The surface in question lay on odorant binding protein 5 from Chrysopinae, where a helix offered hydrophobic side chains between two more polar loops. A nanobody covered this patch, mainly with its CDR1 and CDR3 loops.

The target sequence: MKNFITLCVIAAAFCIVQNQAKITAEQQKTFKQRSEECKTETKVDPQLIENVKKGEAVSSDDFKAYAICLTKRLQLLNDAGDVNMEKALSLLPAGEDKAAAQKSLEKCQNIKVDELNNTKFLRSLCIYKEFKGIL

The starting nanobody: EVQLQASGGGLVQPGGSLRLSCAASGIMDLIGSVSWYRQAPGKQREVVATIRDDGSTNYQDSVEGRFTISRDMAKNTVYLQMNSLKPEDTAVYFCNARPLYLDSLDYWGQGTQVTVSS

Modelled complex:
């Protein structure tokens, strides 16, 4: 009884912290809308997106195009591949450490590889990792 | 700029050890897997060992138990510890990295020569 109550209190506090770290309902609606637009634009198989959410790798260049489209339509990455720091920081929920997030997002801007679309993809992935827990 | 830097090759006697290093310039947390390949003279390039972001590993049968792949996230480096080296391990060794979630994109490091001879 006592250990179960203690575990429930700890779990409840952990759940409350996790819920406070979510983006707003309005932001979630915008994300879903842009995601649907990008699925249509890139013709990516929605099953590939679900597989990636489970942590699986996919072989499709349509997924690369989808990821780039999504960060562009969310105004997080422009056509030149530049990270919109101000927009990205504005999406952070209350209680997130904005200075730490800015440092992490600056790493995203510093990524550069041989081809612009691959640079955009890696920067999009970097941004996604920063927001993964709050979507 | 993303660059893979492979190092640690050399000449060693049979039964000896070498440790290869593959450094990824500040992007290791975006990497889904790192593999070591080798290419012996006149042979096709073959995968030797793989480590994934979840820590799981796979080895070619001929090296299992002798080679160990590992990752140091603080140093952004993947290692291949090669023990009990044999002449048939003589090859140029290459590291290959694939990002999270997309395995059709990869990056290669430069090769490092490993020579095992008495």

Structures and outcomes were computed, not measured, with each swap judged by how a prediction model rated the interface. Numbering ran sequentially along each chain, rather than by an antibody scheme. All swaps were in the nanobody.

## Candidate 1: I31F, L102Y

I31 had no stable partner, while L102 rested on target V58, K64 and F121. The pair was predicted to boost binding and became the current lead. F31 also lacked a partner, but Y102 kept target K64 and F121, reached S59 and S60, and hydrogen-bonded to D61. A ring with a hydroxyl plausibly suited this partly polar site, though neither swap was tested alone.

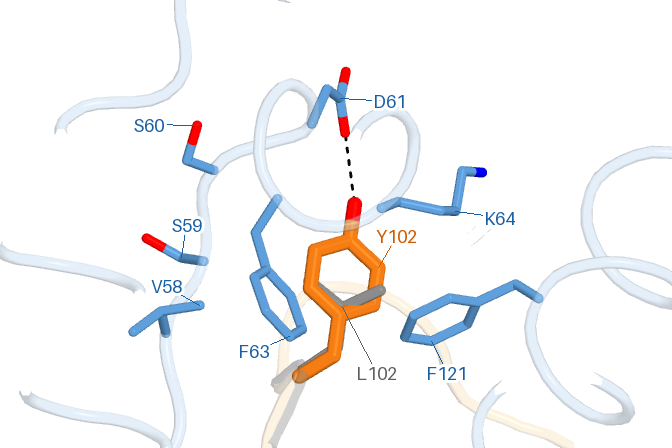
L102Y, with the old side chain gray, the new one orange and target residues, including D61, K64 and F121, blue. Throughout, dashed lines are the polar contacts of just the one model drawn; the discussion ignores those that don't recur across predictions.

## Candidate 2: Y101G

In CDR3, Y101 lay against target V52, G55 and Y128, hydrogen-bonding to K132 and the V58 backbone. Glycine made a far poorer predicted binder. It only grazed target A57 and V58, and in this setting nothing appeared to compensate for the missing ring.

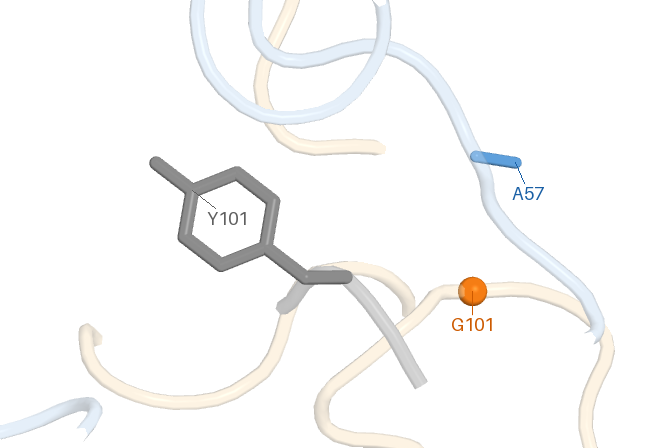
Y101G beside target A57, with the old binder overlaid on the new pose.

## Candidate 3: D29K, S104D, L105Y

D29 formed a salt bridge with target K107, S104 hydrogen-bonded to target S59, and L105 touched target N118. The combination was predicted to be severely damaging. No reliable pose emerged, so repulsion between the new lysine and target K107 was only one possible cause.

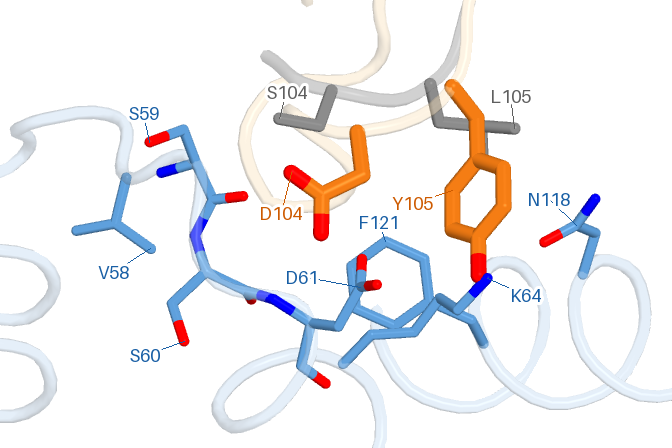
L105Y and S104D, overlaid on the earlier pose, near target S59, D61 and N118.

## Candidate 4: L100K, Y101E

L100 leaned on target K129, and Y101 on target V52 and Y128. These swaps were predicted to diminish binding sharply. The nanobody could not be placed with confidence, perhaps because two charges had replaced largely hydrophobic contacts.

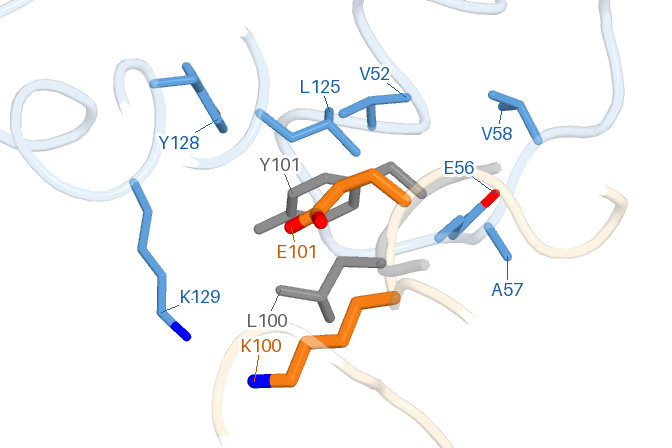
Y101E and L100K with target V52, Y128 and K129.

## Candidate 5: R98N, Y102S

R98 made no lasting contact, whereas Y102 spanned target S59 through D61, K64 and F121. The result was a poorer predicted binder. S102 retained the hydrogen bond to target D61 and touched F121, but lost the rest. This suggested that a hydroxyl could not stand in for the whole ring, although R98N may have contributed.

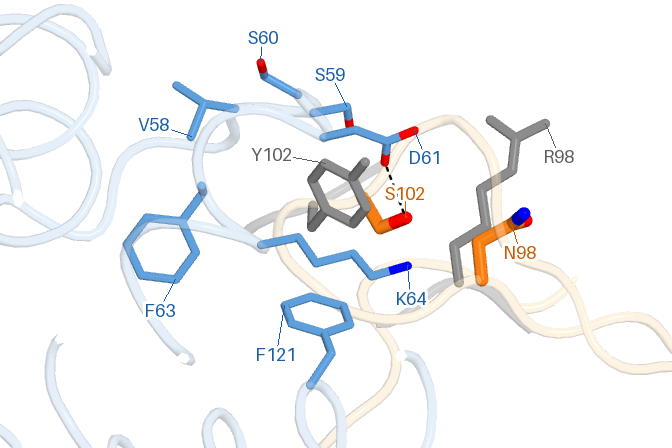
Y102S and R98N with target D61, K64 and F121.

## Candidate 6: G26R, L30M

Over in CDR1, G26 brushed target K107, and L30 sat against target I111 and C126. Together, the swaps were predicted to diminish binding. R26 skimmed target N110 through K112, while M30 kept leucine's partners and added target L125. The contacts did not clearly explain the decline.

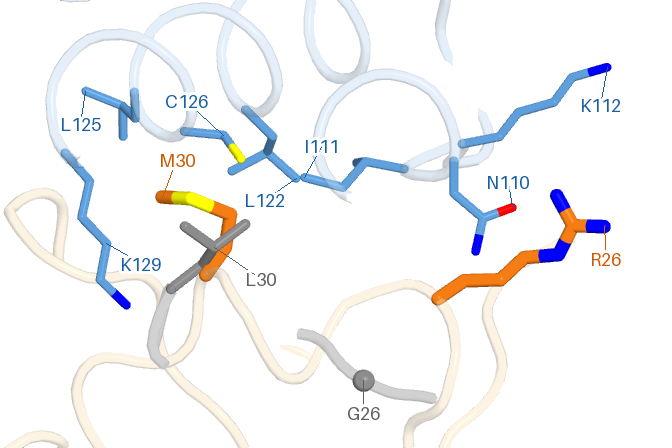
L30M and G26R near target I111, K112, L125 and C126.

## Candidate 7: G26Y

Here G26, with its faint touch on target K107, changed alone. Tyrosine was predicted to be damaging, even though it covered target N110 through K112 and hydrogen-bonded to the K112 backbone. Glycine's small size or backbone freedom may have mattered more than added contacts.

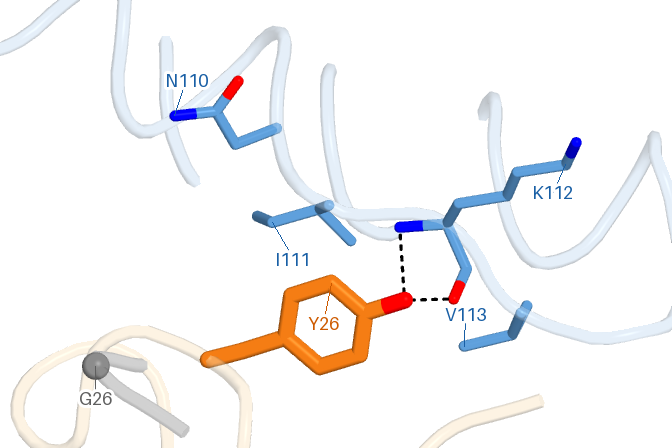
G26Y near target N110 through V113, with the old binder overlaid on the new pose.

## Candidate 8: R52Y, Y101G, Y102F

R52, in CDR2, had no regular partner; Y101 reached target V52 and Y128, and Y102 bonded to target D61. This was a much poorer predicted binder, with no dependable pose. Removing one tyrosine's ring and its neighbor's hydroxyl may have loosened CDR3, but the three effects could not be separated.

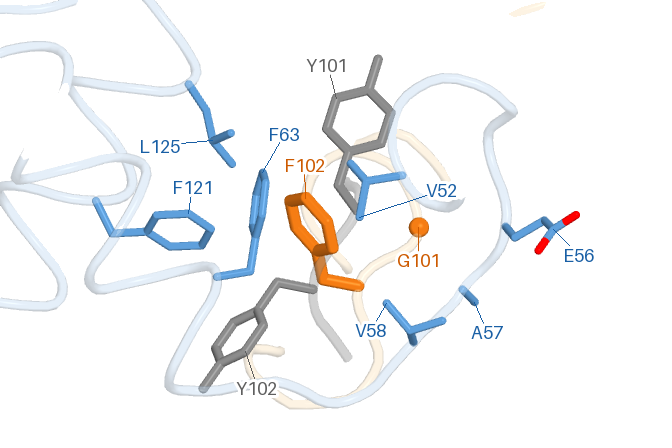
Y102F and Y101G with target V52, V58 and F121.

## Candidate 9: I27Y, Y101E, D103Y

I27 touched target K107 and I111, while Y101 and D103 both paired with the backbone of target V58. Binding was predicted to diminish greatly. The pose changed: Y27 met target K112, D114 and E115, E101 had no stable contact, and Y103 reached target F121, L122 and L125. Glutamate probably suited the old tyrosine's hydrophobic site poorly, though any of the swaps could have driven the shift.

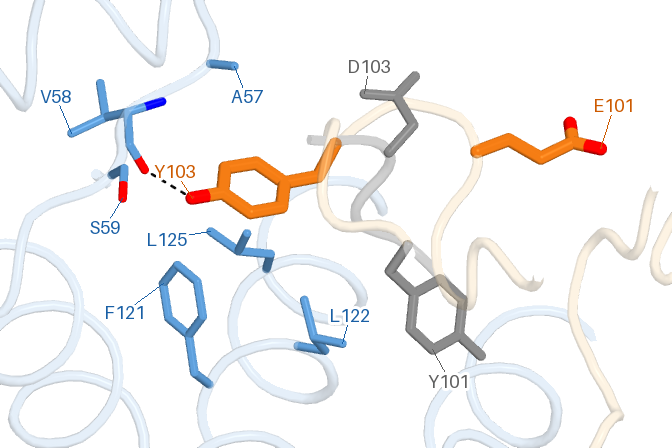
D103Y and Y101E near target V58, F121 and L125, with the old binder overlaid on the new pose.

## Candidate 10: Y107I

At the end of CDR3, Y107 rested on target V113 and L122. Isoleucine was predicted to be advantageous and joined the current lead. It kept only target L122, but elsewhere L30 regained target L125, P99 regained target F121, and D103 again hydrogen-bonded to target S59. The smaller side chain may have let both loops settle more closely.

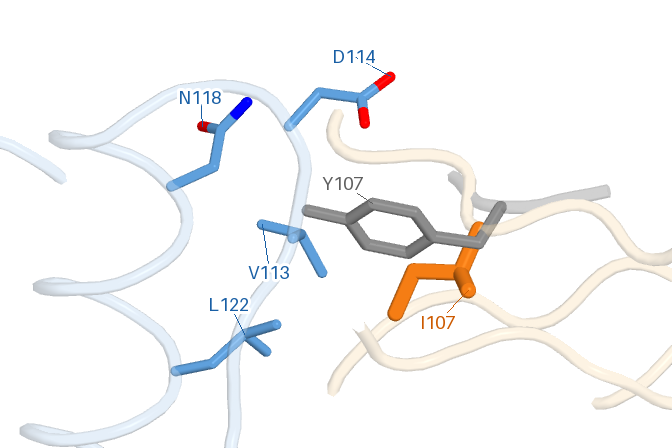
Y107I among target V113, D114, N118 and L122.

## Candidate 11: D53S, D54S, Y101G

The two CDR2 aspartates had no steady partners, while Y101 lay against target V52, G55, L125 and Y128. The trio gave a better predicted binder and became the current lead. The serines lightly touched the region around target G55, and G101 made a backbone hydrogen bond with target S60. Y102 now leaned on target D61 instead of hydrogen-bonding to it.

Why did this differ from candidate 2? Perhaps removing two negative charges, the earlier Y107I, or both allowed a flexible CDR3 to find a new fit.

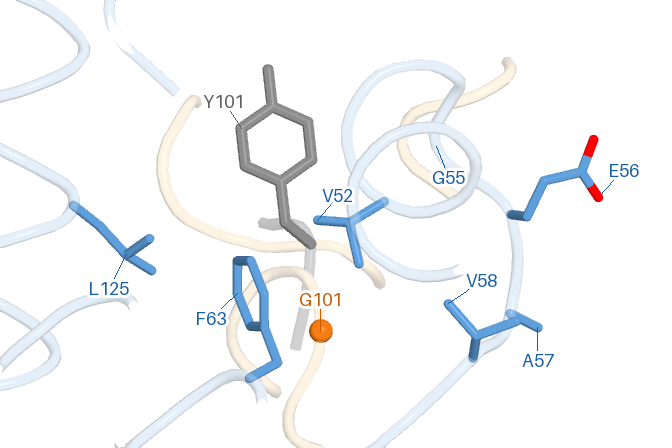
Y101G near target V52, G55, V58 and L125.

## Candidate 12: D29P

By now, D29 only grazed target K129. Proline was predicted to be highly damaging, leaving no trustworthy pose. With so little contact to lose, the likelier cause was distortion of CDR1 by proline's constrained backbone.

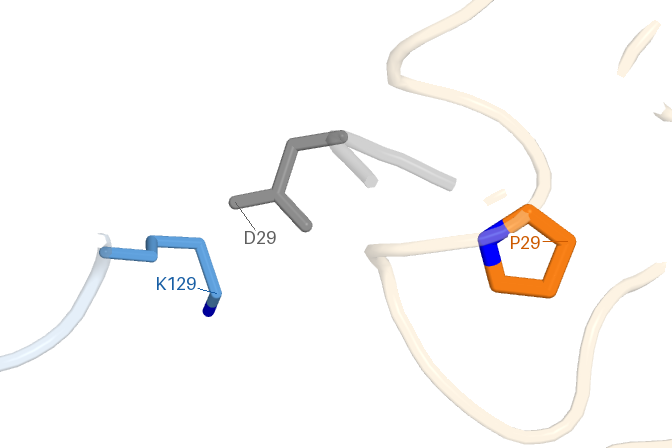
D29P beside target K129, overlaid on the earlier pose.

## Candidate 13: L30V, S54V, Y102W

L30 contacted target L125 and C126, S54 brushed target K54 and G55, and Y102 sat on target D61, K64 and F121. A far poorer predicted binder resulted. Yet V30 kept its partners, V54 met target G55 and E56, and W102 hydrogen-bonded to target V58 and D61. Backbone bonds from G101 to target S60 and D103 to target S59 disappeared, suggesting that CDR3 had been displaced.

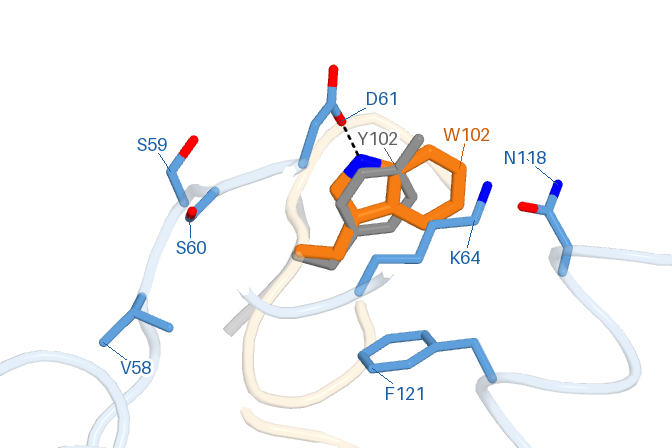
Y102W among target V58, D61, K64 and F121.

## Candidate 14: L100V, D103V

L100 loosely touched target V52, F63, F121 and L125, and D103 hydrogen-bonded to target S59. The two valines were predicted to diminish binding steeply. V100 rested on target V52 and L125, while V103 made backbone bonds to target V58 and S59. Losing aspartate's side-chain hydrogen bond was one possible cause; stiffening the loop with branched residues was another.

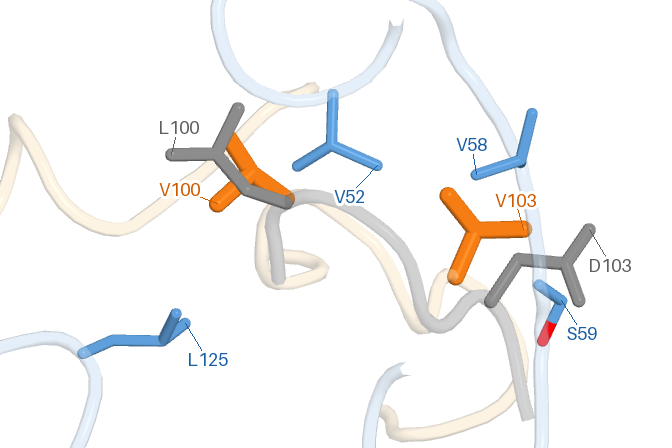
L100V and D103V with target V52, V58, S59 and L125.

## Candidate 15: Y102N

Y102, against target D61, K64 and F121, changed alone. Asparagine was predicted to be very damaging. It hydrogen-bonded to target V58, S60 and D61 but lost K64, and the same G101 and D103 backbone bonds vanished as in candidate 13. Tyrosine's particular shape seemed to hold the loop in register.

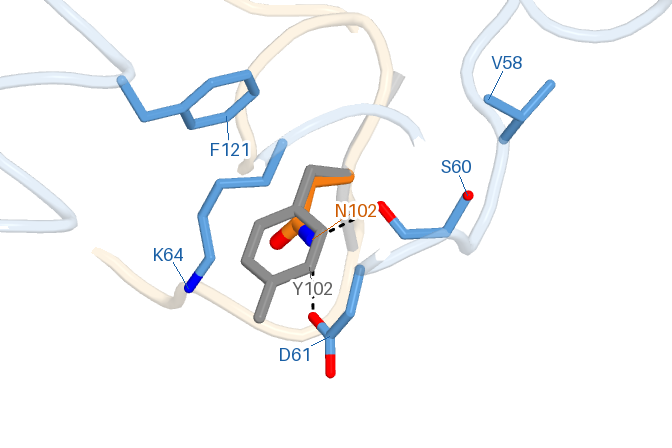
Y102N near target D61, K64 and F121, with the old binder overlaid on the new pose.

## What the predictions favored

The best design was candidate 11, a far better predicted binder than the start, with a confidently modelled interface. It carried I31F, D53S, D54S, Y101G, L102Y and Y107I.

Its sequence: EVQLQASGGGLVQPGGSLRLSCAASGIMDLFGSVSWYRQAPGKQREVVATIRSSGSTNYQDSVEGRFTISRDMAKNTVYLQMNSLKPEDTAVYFCNARPLGYDSLDIWGQGTQVTVSS

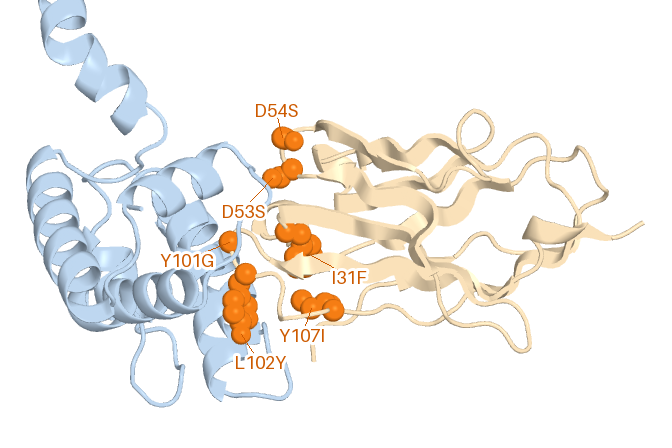
The final complex, with the target pale blue, the binder pale orange and changed side chains as orange spheres.

The predictions favored a precisely fitted CDR3 tip: tyrosine at 102 against target D61, K64 and F121, and aspartate at 103 bonded to target S59. Glycine at 101, paired with target S60, was favored only alongside serines at 53 and 54 and the smaller isoleucine at 107.

Hydrophobic nanobody residues carried much of the remaining interface. L30, P99 and L105 covered the target helix from N118 to C126, while V2 and I27 met target I111. The predictions argued against bulk at 26, proline at 29, and combinations that put charge at 100 and 101. They also disfavored extra contacts gained at the expense of the backbone bonds to target S59 and S60.